The target is a DUF1905 domain-containing protein from Alphaproteobacteria.

Target sequence: MRHSDPMAQFRFEAKVIYWRGPSPFFFVPIPLQHSEEIRRISKVVTYGWGMIPVEAVIGGVVFSTSLFPKNETYLLPLKTNVRRKINVTADDTVSVDMTVHSGAPK

Starting minibinder sequence: MSREEVLAALADPDYSDYDDLAEAAIRNGMPVPEGNPFFAFLLTGDLTRPLTPAEERAVRRGWREFKRELRRRLQ

Predicted complex (target, then binder):
Amino acid sequence: MRHSDPMAQFRFEAKVIYWRGPSPFFFVPIPLQHSEEIRRISKVVTYGWGMIPVEAVIGGVVFSTSLFPKNETYLLPLKTNVRRKINVTADDTVSVDMTVHSGAPK
Amino acid sequence: MSREEVLAALADPDYSDYDDLAEAAIRNGMPVPEGNPFFAFLLTGDLTRPLTPAEERAVRRGWREFKRELRRRLQ
Repeated sequence: MRHSDPMAQFRFEAKVIYWRGPSPFFFVPIPLQHSEEIRRISKVVTYGWGMIPVEAVIGGVVFSTSLFPKNETYLLPLKTNVRRKINVTADDTVSVDMTVHSGAPK
Repeated sequence: MSREEVLAALADPDYSDYDDLAEAAIRNGMPVPEGNPFFAFLLTGDLTRPLTPAEERAVRRGWREFKRELRRRLQ
């Protein structure tokens, strides 16, 4: 049972992380306890590269992205237009509602 | 993203939504870029410390090489 049905749901608060890579990148770190749960289902939900498809709601804005595995945790990318819409930057604390889906698109 | 949207993003030096580009890469059959410094840092590196100048150059090169390979697969 993994097609369009949600595989897991999470609600948490975290601080936005800034990383100067080739460009300014922004992430929300997934708490370790949730990351452990996500890792247990990773092989059945990933659609490649260990990427975990999610739908997230932050500040009332709904968006889709994929979690990037980061050692024992995951990072939730904040796309440019999403970050602008929710008006957040580094070190802001956000409340996240996140649903993990299977690798098939909804 | 459509093929045309991906190609436009790849042509924009300021485009930085790497999650969309990674998804496009996976959909086009690209394997995880083994040995690519950008992905090595993103997936396993310490993102809380500043990159050294040598690391910054390697990461920037890896990012450009990733985008070039994705463009090649779309053409």

All structures and effects on binding described here are computational predictions, not measurements.

The Asp17Phe/Ile26Pro variant's affinity for the target is estimated to be lower than that of the starting design, which remains the incumbent, or best design so far. The binder's loop residue Asp17 lies against target Lys79 and hydrogen-bonds to target Thr80, whereas phenylalanine finds no lasting partner. In binder helix 2, proline keeps Ile26's contacts with target Tyr47, Gly48 and Trp49 but loses Met51. The salt bridge from binder Asp19 to target Lys79 also disappears. Lost polar bonds and proline's tendency to disturb helices could both contribute.

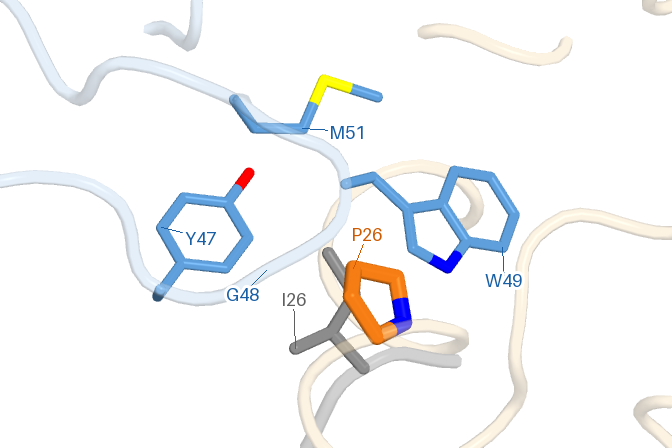
Ile26Pro, with the old side chain in gray, the new one in orange, and target Tyr47, Gly48, Trp49 and Met51 in blue. These views use one predicted model apiece and draw its polar contacts as dashes; a bond that most other predictions lack is treated as absent in the text.

If Pro31Met is made, binding is predicted to be comparable, so the incumbent stays. This binder loop position only grazes target Trp49 with either residue. The longer, more flexible side chain adds no real contact.

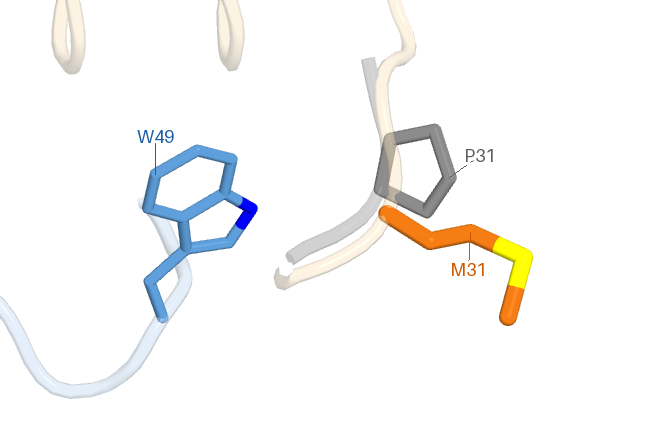
Pro31Met beside target Trp49.

For Phe39Trp, the prediction is that the variant binds about as well as the incumbent, and it is not kept. In binder helix 3, Phe39 rests against target Trp49, and the larger tryptophan also reaches target Phe68. Binder Asp19 and Leu42 pick up target Phe68 and Trp19, respectively. More contact does not automatically make a better design.

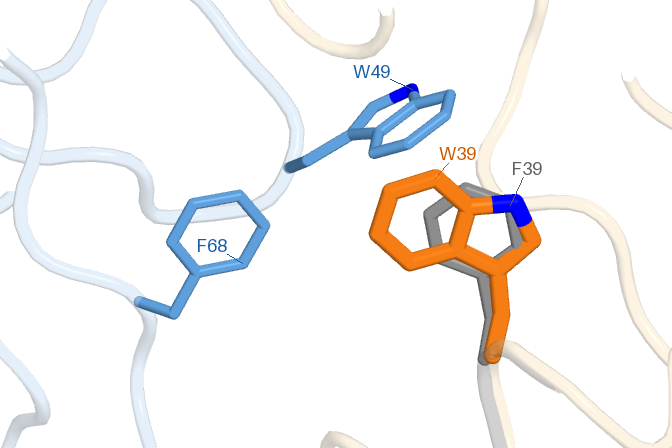
Phe39Trp with target Trp49 and Phe68.

Adding Leu43Arg to the binder is expected to make binding tighter, and this variant becomes the incumbent. The helix 3 position keeps its backbone hydrogen bond with target Asn71, while its packing shifts from target Pro69 to Phe68. Binder Phe39 gains target Phe68 as binder Ala22 loses it, and binder Leu42 gains target Trp19. Arginine can lie along an aromatic ring while keeping its charge near water, which may suit this spot better than leucine does.

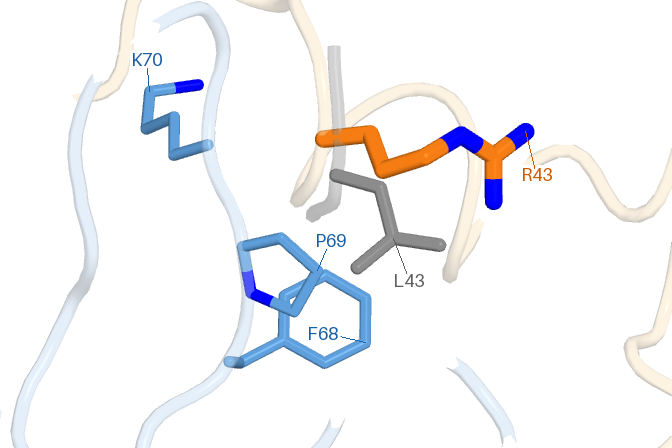
Leu43Arg with target Phe68, Pro69 and Lys70.

The Leu47Arg variant's affinity is estimated to be lower than the incumbent's. The binder's loop residue Leu47 nestles against target Trp19, Phe27 and Lys70. Arginine gives up Phe27 and brings a positive charge near that lysine, which also loses its hydrogen bond to the backbone of binder Leu42. The substitution that helped at binder position 43 probably costs hydrophobic packing and adds repulsion here.

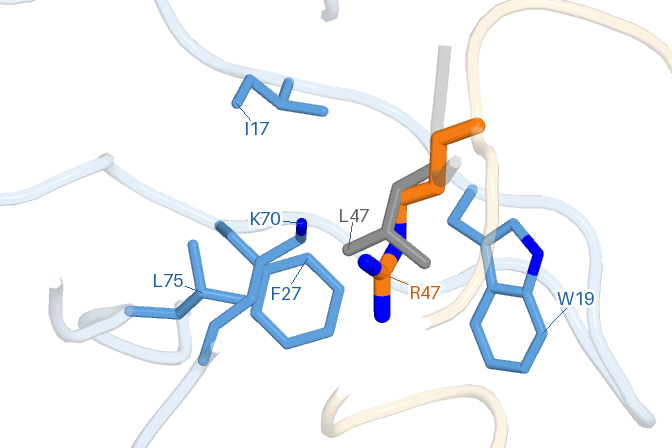
Leu47Arg among target Ile17, Trp19, Phe27, Lys70 and Leu75.

If Met30Leu/Arg43Lys is made, binding is predicted to be comparable, and neither mutation is carried forward. Binder loop residue 30 hydrogen-bonds to target Trp49 through its backbone, which leucine does just as methionine did. Lys43 likewise retains the backbone bond with target Asn71, though it loses target Phe68. This suggests that a long, positively charged side chain matters more at binder position 43 than the ring contact itself, although the paired mutation leaves room for doubt.

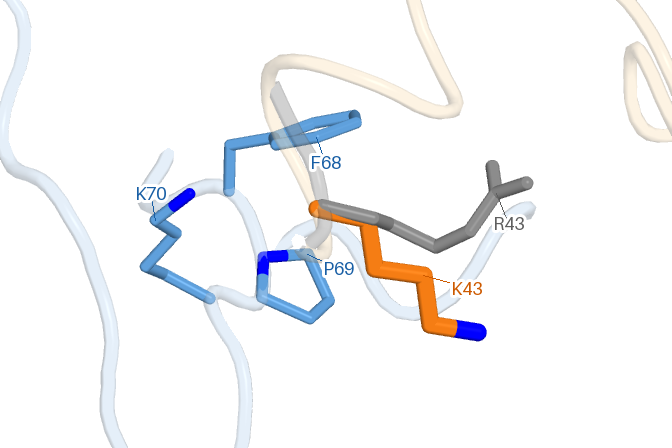
Arg43Lys with target Phe68, Pro69 and Lys70.

With Leu42Ile, the modelled binder holds the target about as well as before, so leucine stays. In helix 3, Leu42 touches target Trp19, Phe27 and Phe68. Isoleucine branches closer to the backbone and misses Phe68, but keeps the other rings and the backbone bond to target Lys70. Binder Trp63 gains target Phe25 while binder Tyr18 loses target Pro77, so the changes may roughly balance.

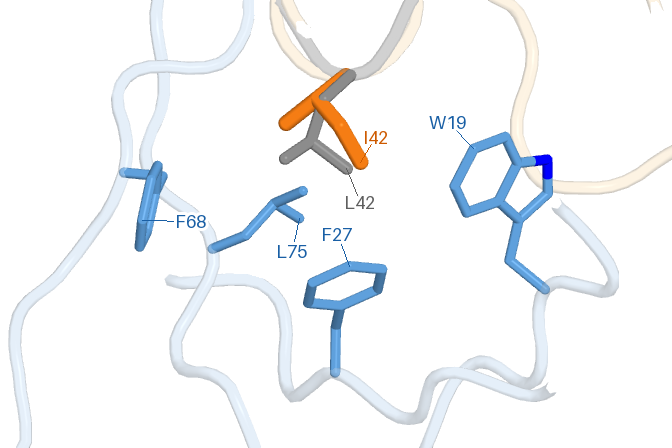
Leu42Ile among target Trp19, Phe27, Phe68 and Leu75.

Adding Ser16Ile is expected to make no real difference to binding, and the incumbent stands. The binder's loop serine already touches target Phe25, and isoleucine extends this to target Ser23. A hydrophobic side chain probably earns little by meeting a small polar loop residue.

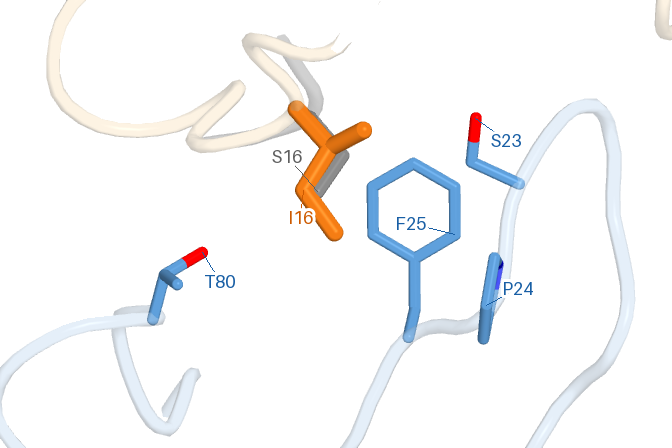
Ser16Ile with target Ser23, Pro24, Phe25 and Thr80.

The Asp17Leu/Arg27Glu variant's estimated affinity falls below the incumbent's. Leucine lies along target Pro77, Leu78 and Lys79 but cannot make aspartate's hydrogen bonds to target Thr80. In binder helix 2, Arg27 only brushes target Pro105, and glutamate has no persistent partner. Binder Asp19 also loses its packing against target Lys79. The missing Thr80 bonds are a plausible cause, but this pair alone cannot separate the two mutations.

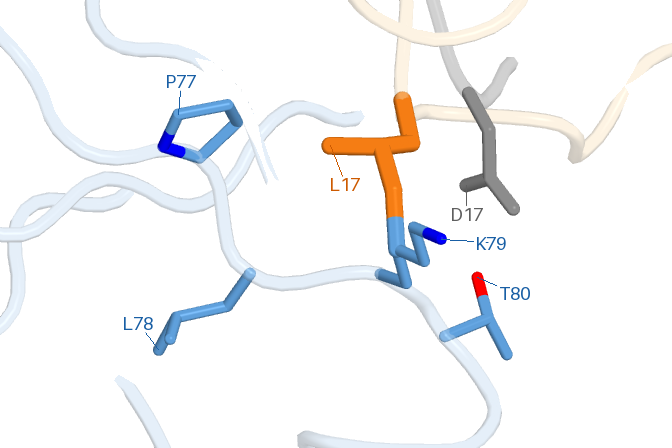
Asp17Leu with target Pro77, Leu78, Lys79 and Thr80.

If Val59Tyr is made, binding is predicted to be poorer. Either side chain reaches from binder helix 4 to target Trp19, Gly21 and Pro22, so the differences lie elsewhere. Binder Tyr18 and Leu42 both lose target Phe27, and binder Phe39 loses target Phe68, although binder Leu47 gains target Ile17. The bulky ring may act as a wedge, easing other parts of the binder off the aromatic surface.

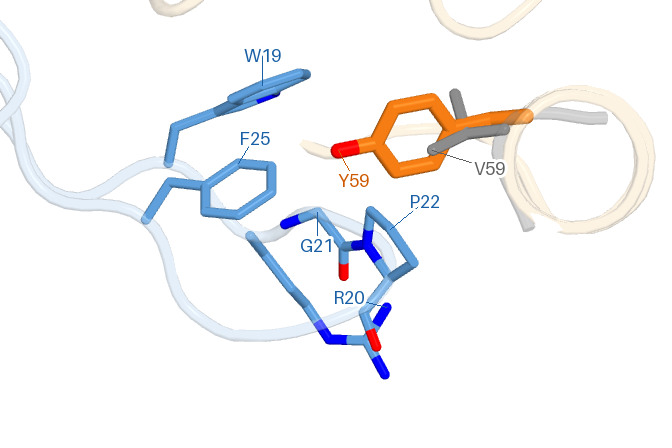
Val59Tyr with target Trp19, Arg20, Gly21, Pro22 and Phe25.

For Ile26Leu/Leu51Tyr, the prediction is that the variant binds worse than the incumbent. Leu26 keeps target Tyr47, Gly48 and Trp49 and adds Met51. At binder loop position 51, tyrosine turns a glancing approach to target Trp19, Arg20 and Gly21 into full contact, with hydrogen bonds to the backbones of the latter two. However, binder Met30 loses its backbone bond to target Trp49, and binder Val59 loses target Gly21. The local gains may come at the expense of the wider fit, and neither mutation can be singled out.

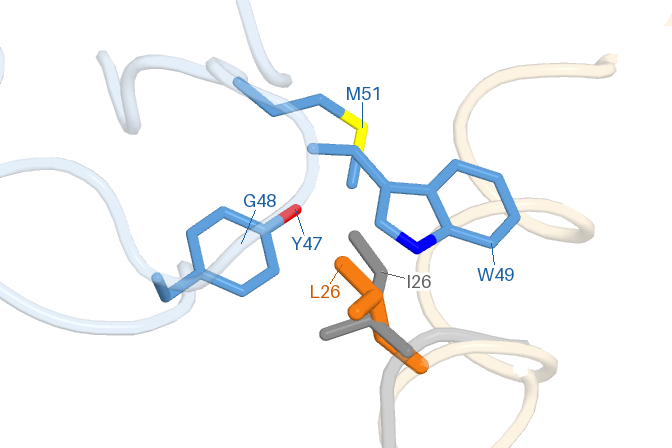
Ile26Leu with target Tyr47, Gly48, Trp49 and Met51.

Adding Ala22Val is expected to leave binding much as it is, and alanine is retained. From binder helix 2, alanine touches target Trp49, and valine also reaches target Met51, while binder Asp19 loses its packing against target Lys79. There seems to be room for a slightly larger hydrophobic group, but no clear reward.

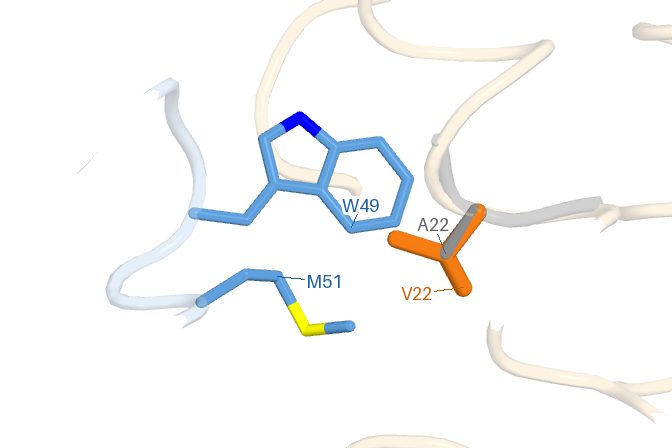
Ala22Val with target Trp49 and Met51.

The Asp14Glu variant's affinity is estimated to be close to that of the incumbent, which stays. The binder's loop aspartate has no consistent partner in the incumbent, and glutamate only skims target Ser23. Keeping the charge while lengthening a peripheral side chain appears to change little.

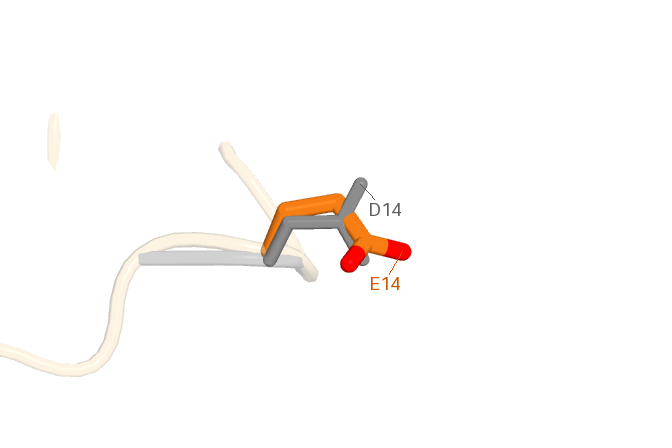
Asp14Glu, with no target residue near enough to be drawn.

If Phe39Asp is made, binding is predicted to be comparable, and the mutation is not kept. Aspartate gives up phenylalanine's contacts with target Trp49 and Phe68, and binder Tyr18 loses target Phe27 and Pro77. In return, binder Arg43 hydrogen-bonds to the backbone of target Trp49, and binder Asp19 meets target Phe68. The contacts do not fully explain this tolerance, but with tryptophan also neutral, position 39 seems not to be an anchor.

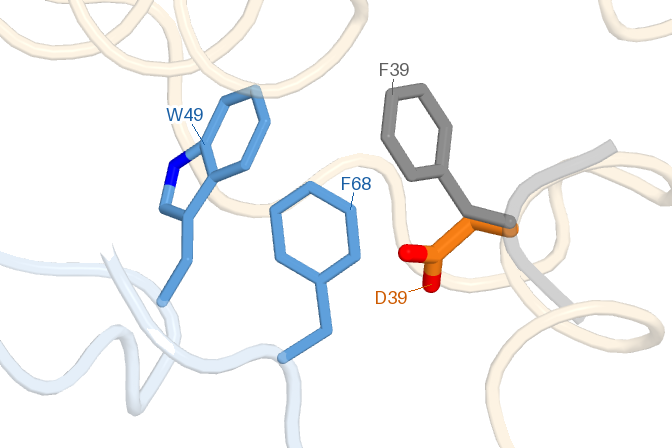
Phe39Asp with target Trp49 and Phe68.

With Asp17Leu alone, the modelled binder holds the target less well than the incumbent does. Leucine still touches target Lys79, but the hydrogen bonds to the backbone and side chain of target Thr80 vanish, as does the packing of binder Asp19 against that lysine. This mutation is therefore unfavorable even without Arg27Glu, probably because a hydrocarbon cannot replace a hydrogen-bond acceptor.

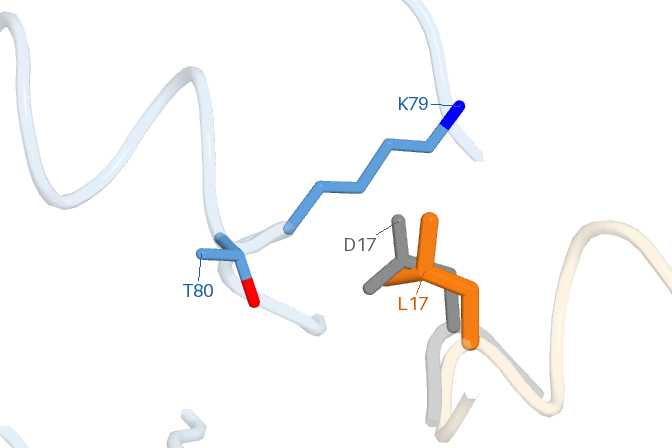
Asp17Leu with target Lys79 and Thr80.

Adding Asp17Glu is expected to make binding no different, so aspartate stays. Glutamate preserves the contact with target Lys79 and the hydrogen bonds to target Thr80. Binder Asp19 loses its packing against the lysine here too, so that loss is unlikely to explain the leucine result. The comparison points to the carboxylate as the useful feature, with some freedom in side-chain length.

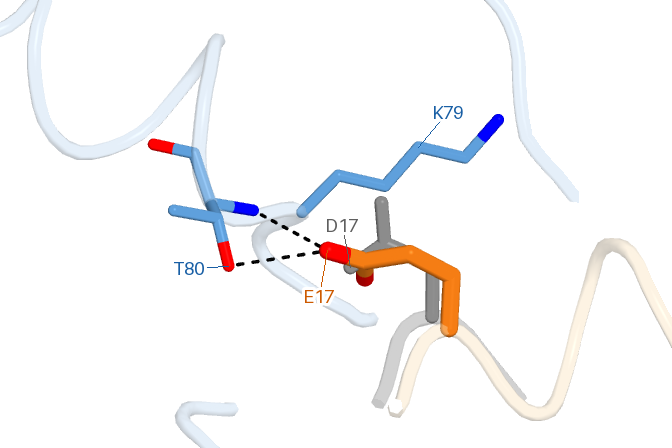
Asp17Glu with target Lys79 and Thr80.

The Val32Ala variant's estimated affinity is near the incumbent's, and it is set aside. Both residues touch target Trp49 from a binder loop, so valine's extra methyl groups appear dispensable.

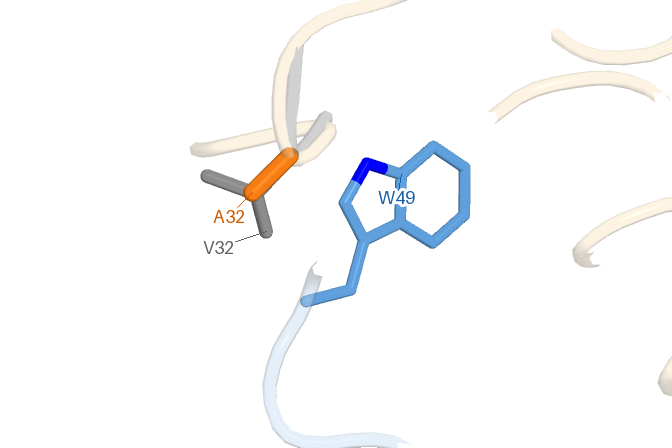
Val32Ala beside target Trp49.

If Val32Asp/Arg60Leu is made, binding is predicted to be better, and both mutations join Leu43Arg in the new incumbent. Asp32 maintains valine's contact with target Trp49. In binder helix 4, Arg60 touches target Pro22 and hydrogen-bonds to its backbone, but also sits near the positively charged target Arg20. Leucine gives up the bond and most of the contact while removing that charge. Relief of repulsion is a reasonable explanation, though neither mutation is tested alone.

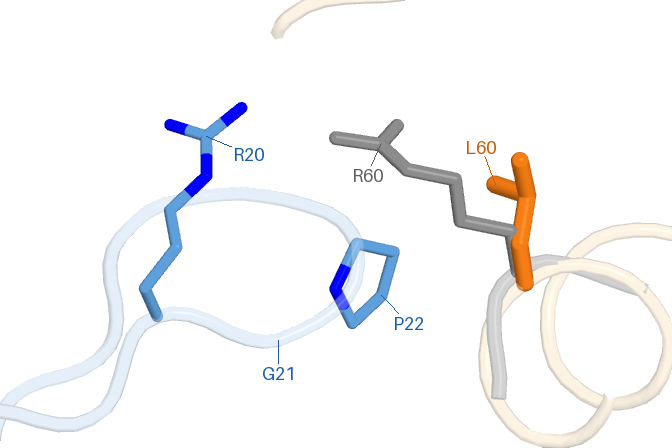
Arg60Leu with target Arg20, Gly21 and Pro22.

For Tyr18Val, the prediction is that the variant binds better, and it becomes the incumbent. In binder helix 2, valine keeps tyrosine's contacts with target Phe25, Phe27 and Phe68 and lets go of Pro77. The preceding binder loop gains hydrogen bonds, from the backbones of Pro13 and Tyr15 to target Ser23 and from Ser16 to the backbone of target Pro24. The smaller side chain may let this loop settle closer. That would have to outweigh binder Ala22 losing target Met51, and binder Phe39 and Arg43 losing target Phe68.

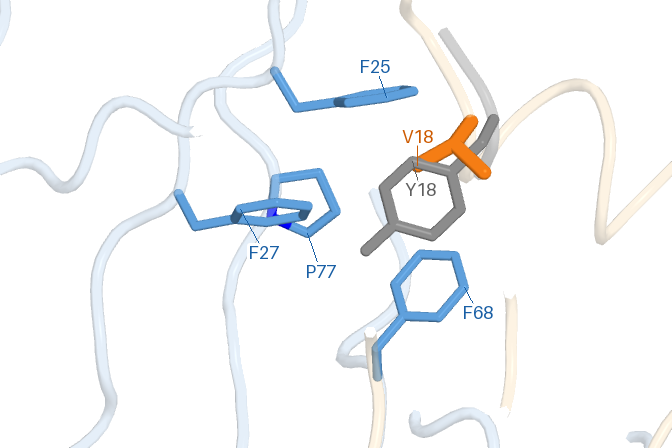
Tyr18Val with target Phe25, Phe27, Phe68 and Pro77.

The best design overall is Tyr18Val/Val32Asp/Leu43Arg/Arg60Leu. It ranks far above the starting design in predicted binding, and its interface is modelled with confidence.

Final sequence: MSREEVLAALADPDYSDVDDLAEAAIRNGMPDPEGNPFFAFLRTGDLTRPLTPAEERAVLRGWREFKRELRRRLQ

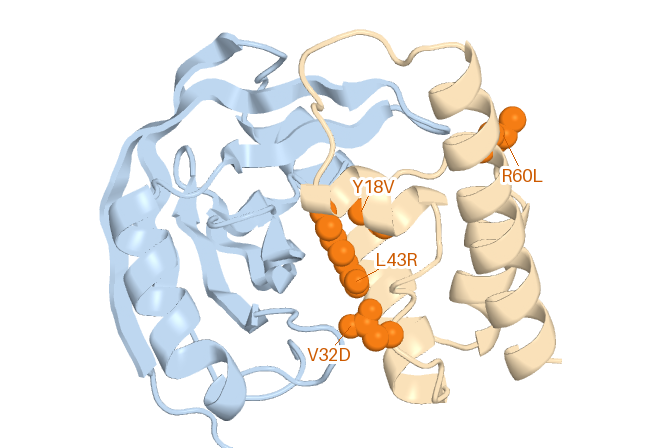
The final complex, with the target in pale blue, the binder in pale orange and the side chains that differ from the start as orange spheres.

Against this target, the predictions favor a binder that covers the aromatic surface with hydrophobic side chains of the right size. Binder Val18, Phe38, Phe41, Leu42, Leu47 and Val59 together cover target Trp19, Phe25, Phe27 and Phe68, while binder Ala22, Ala25, Ile26 and Pro33 gather around target Trp49. Valine is preferred to tyrosine at binder positions 18 and 59, position 42 accepts leucine or isoleucine, and position 22 accepts alanine or valine. Ile26 is the safer choice, although its replacements appear only in pairs. The roles of binder Ala25, Pro33, Phe38 and Phe41 rest on modelled contacts alone.

Among polar features, the predictions favor aspartate or glutamate at binder position 17 to hydrogen-bond with target Thr80, alongside the salt bridges from binder Asp19 and Asp20 to target Lys79. Arginine, or probably lysine, suits binder position 43, where helix 3 makes backbone hydrogen bonds to target Lys70 and Asn71. Binder positions 14, 16, 31, 32 and 39 tolerate the substitutions tried. The things to avoid are a hydrophobic residue at position 17, a positive charge at position 47 beside target Lys70, and probably both a positive charge at position 60 beside target Arg20 and a proline within helix 2. Added bulk tends to bring no predicted benefit, even when it makes new contacts, so each mutation is best judged by what happens across the whole interface.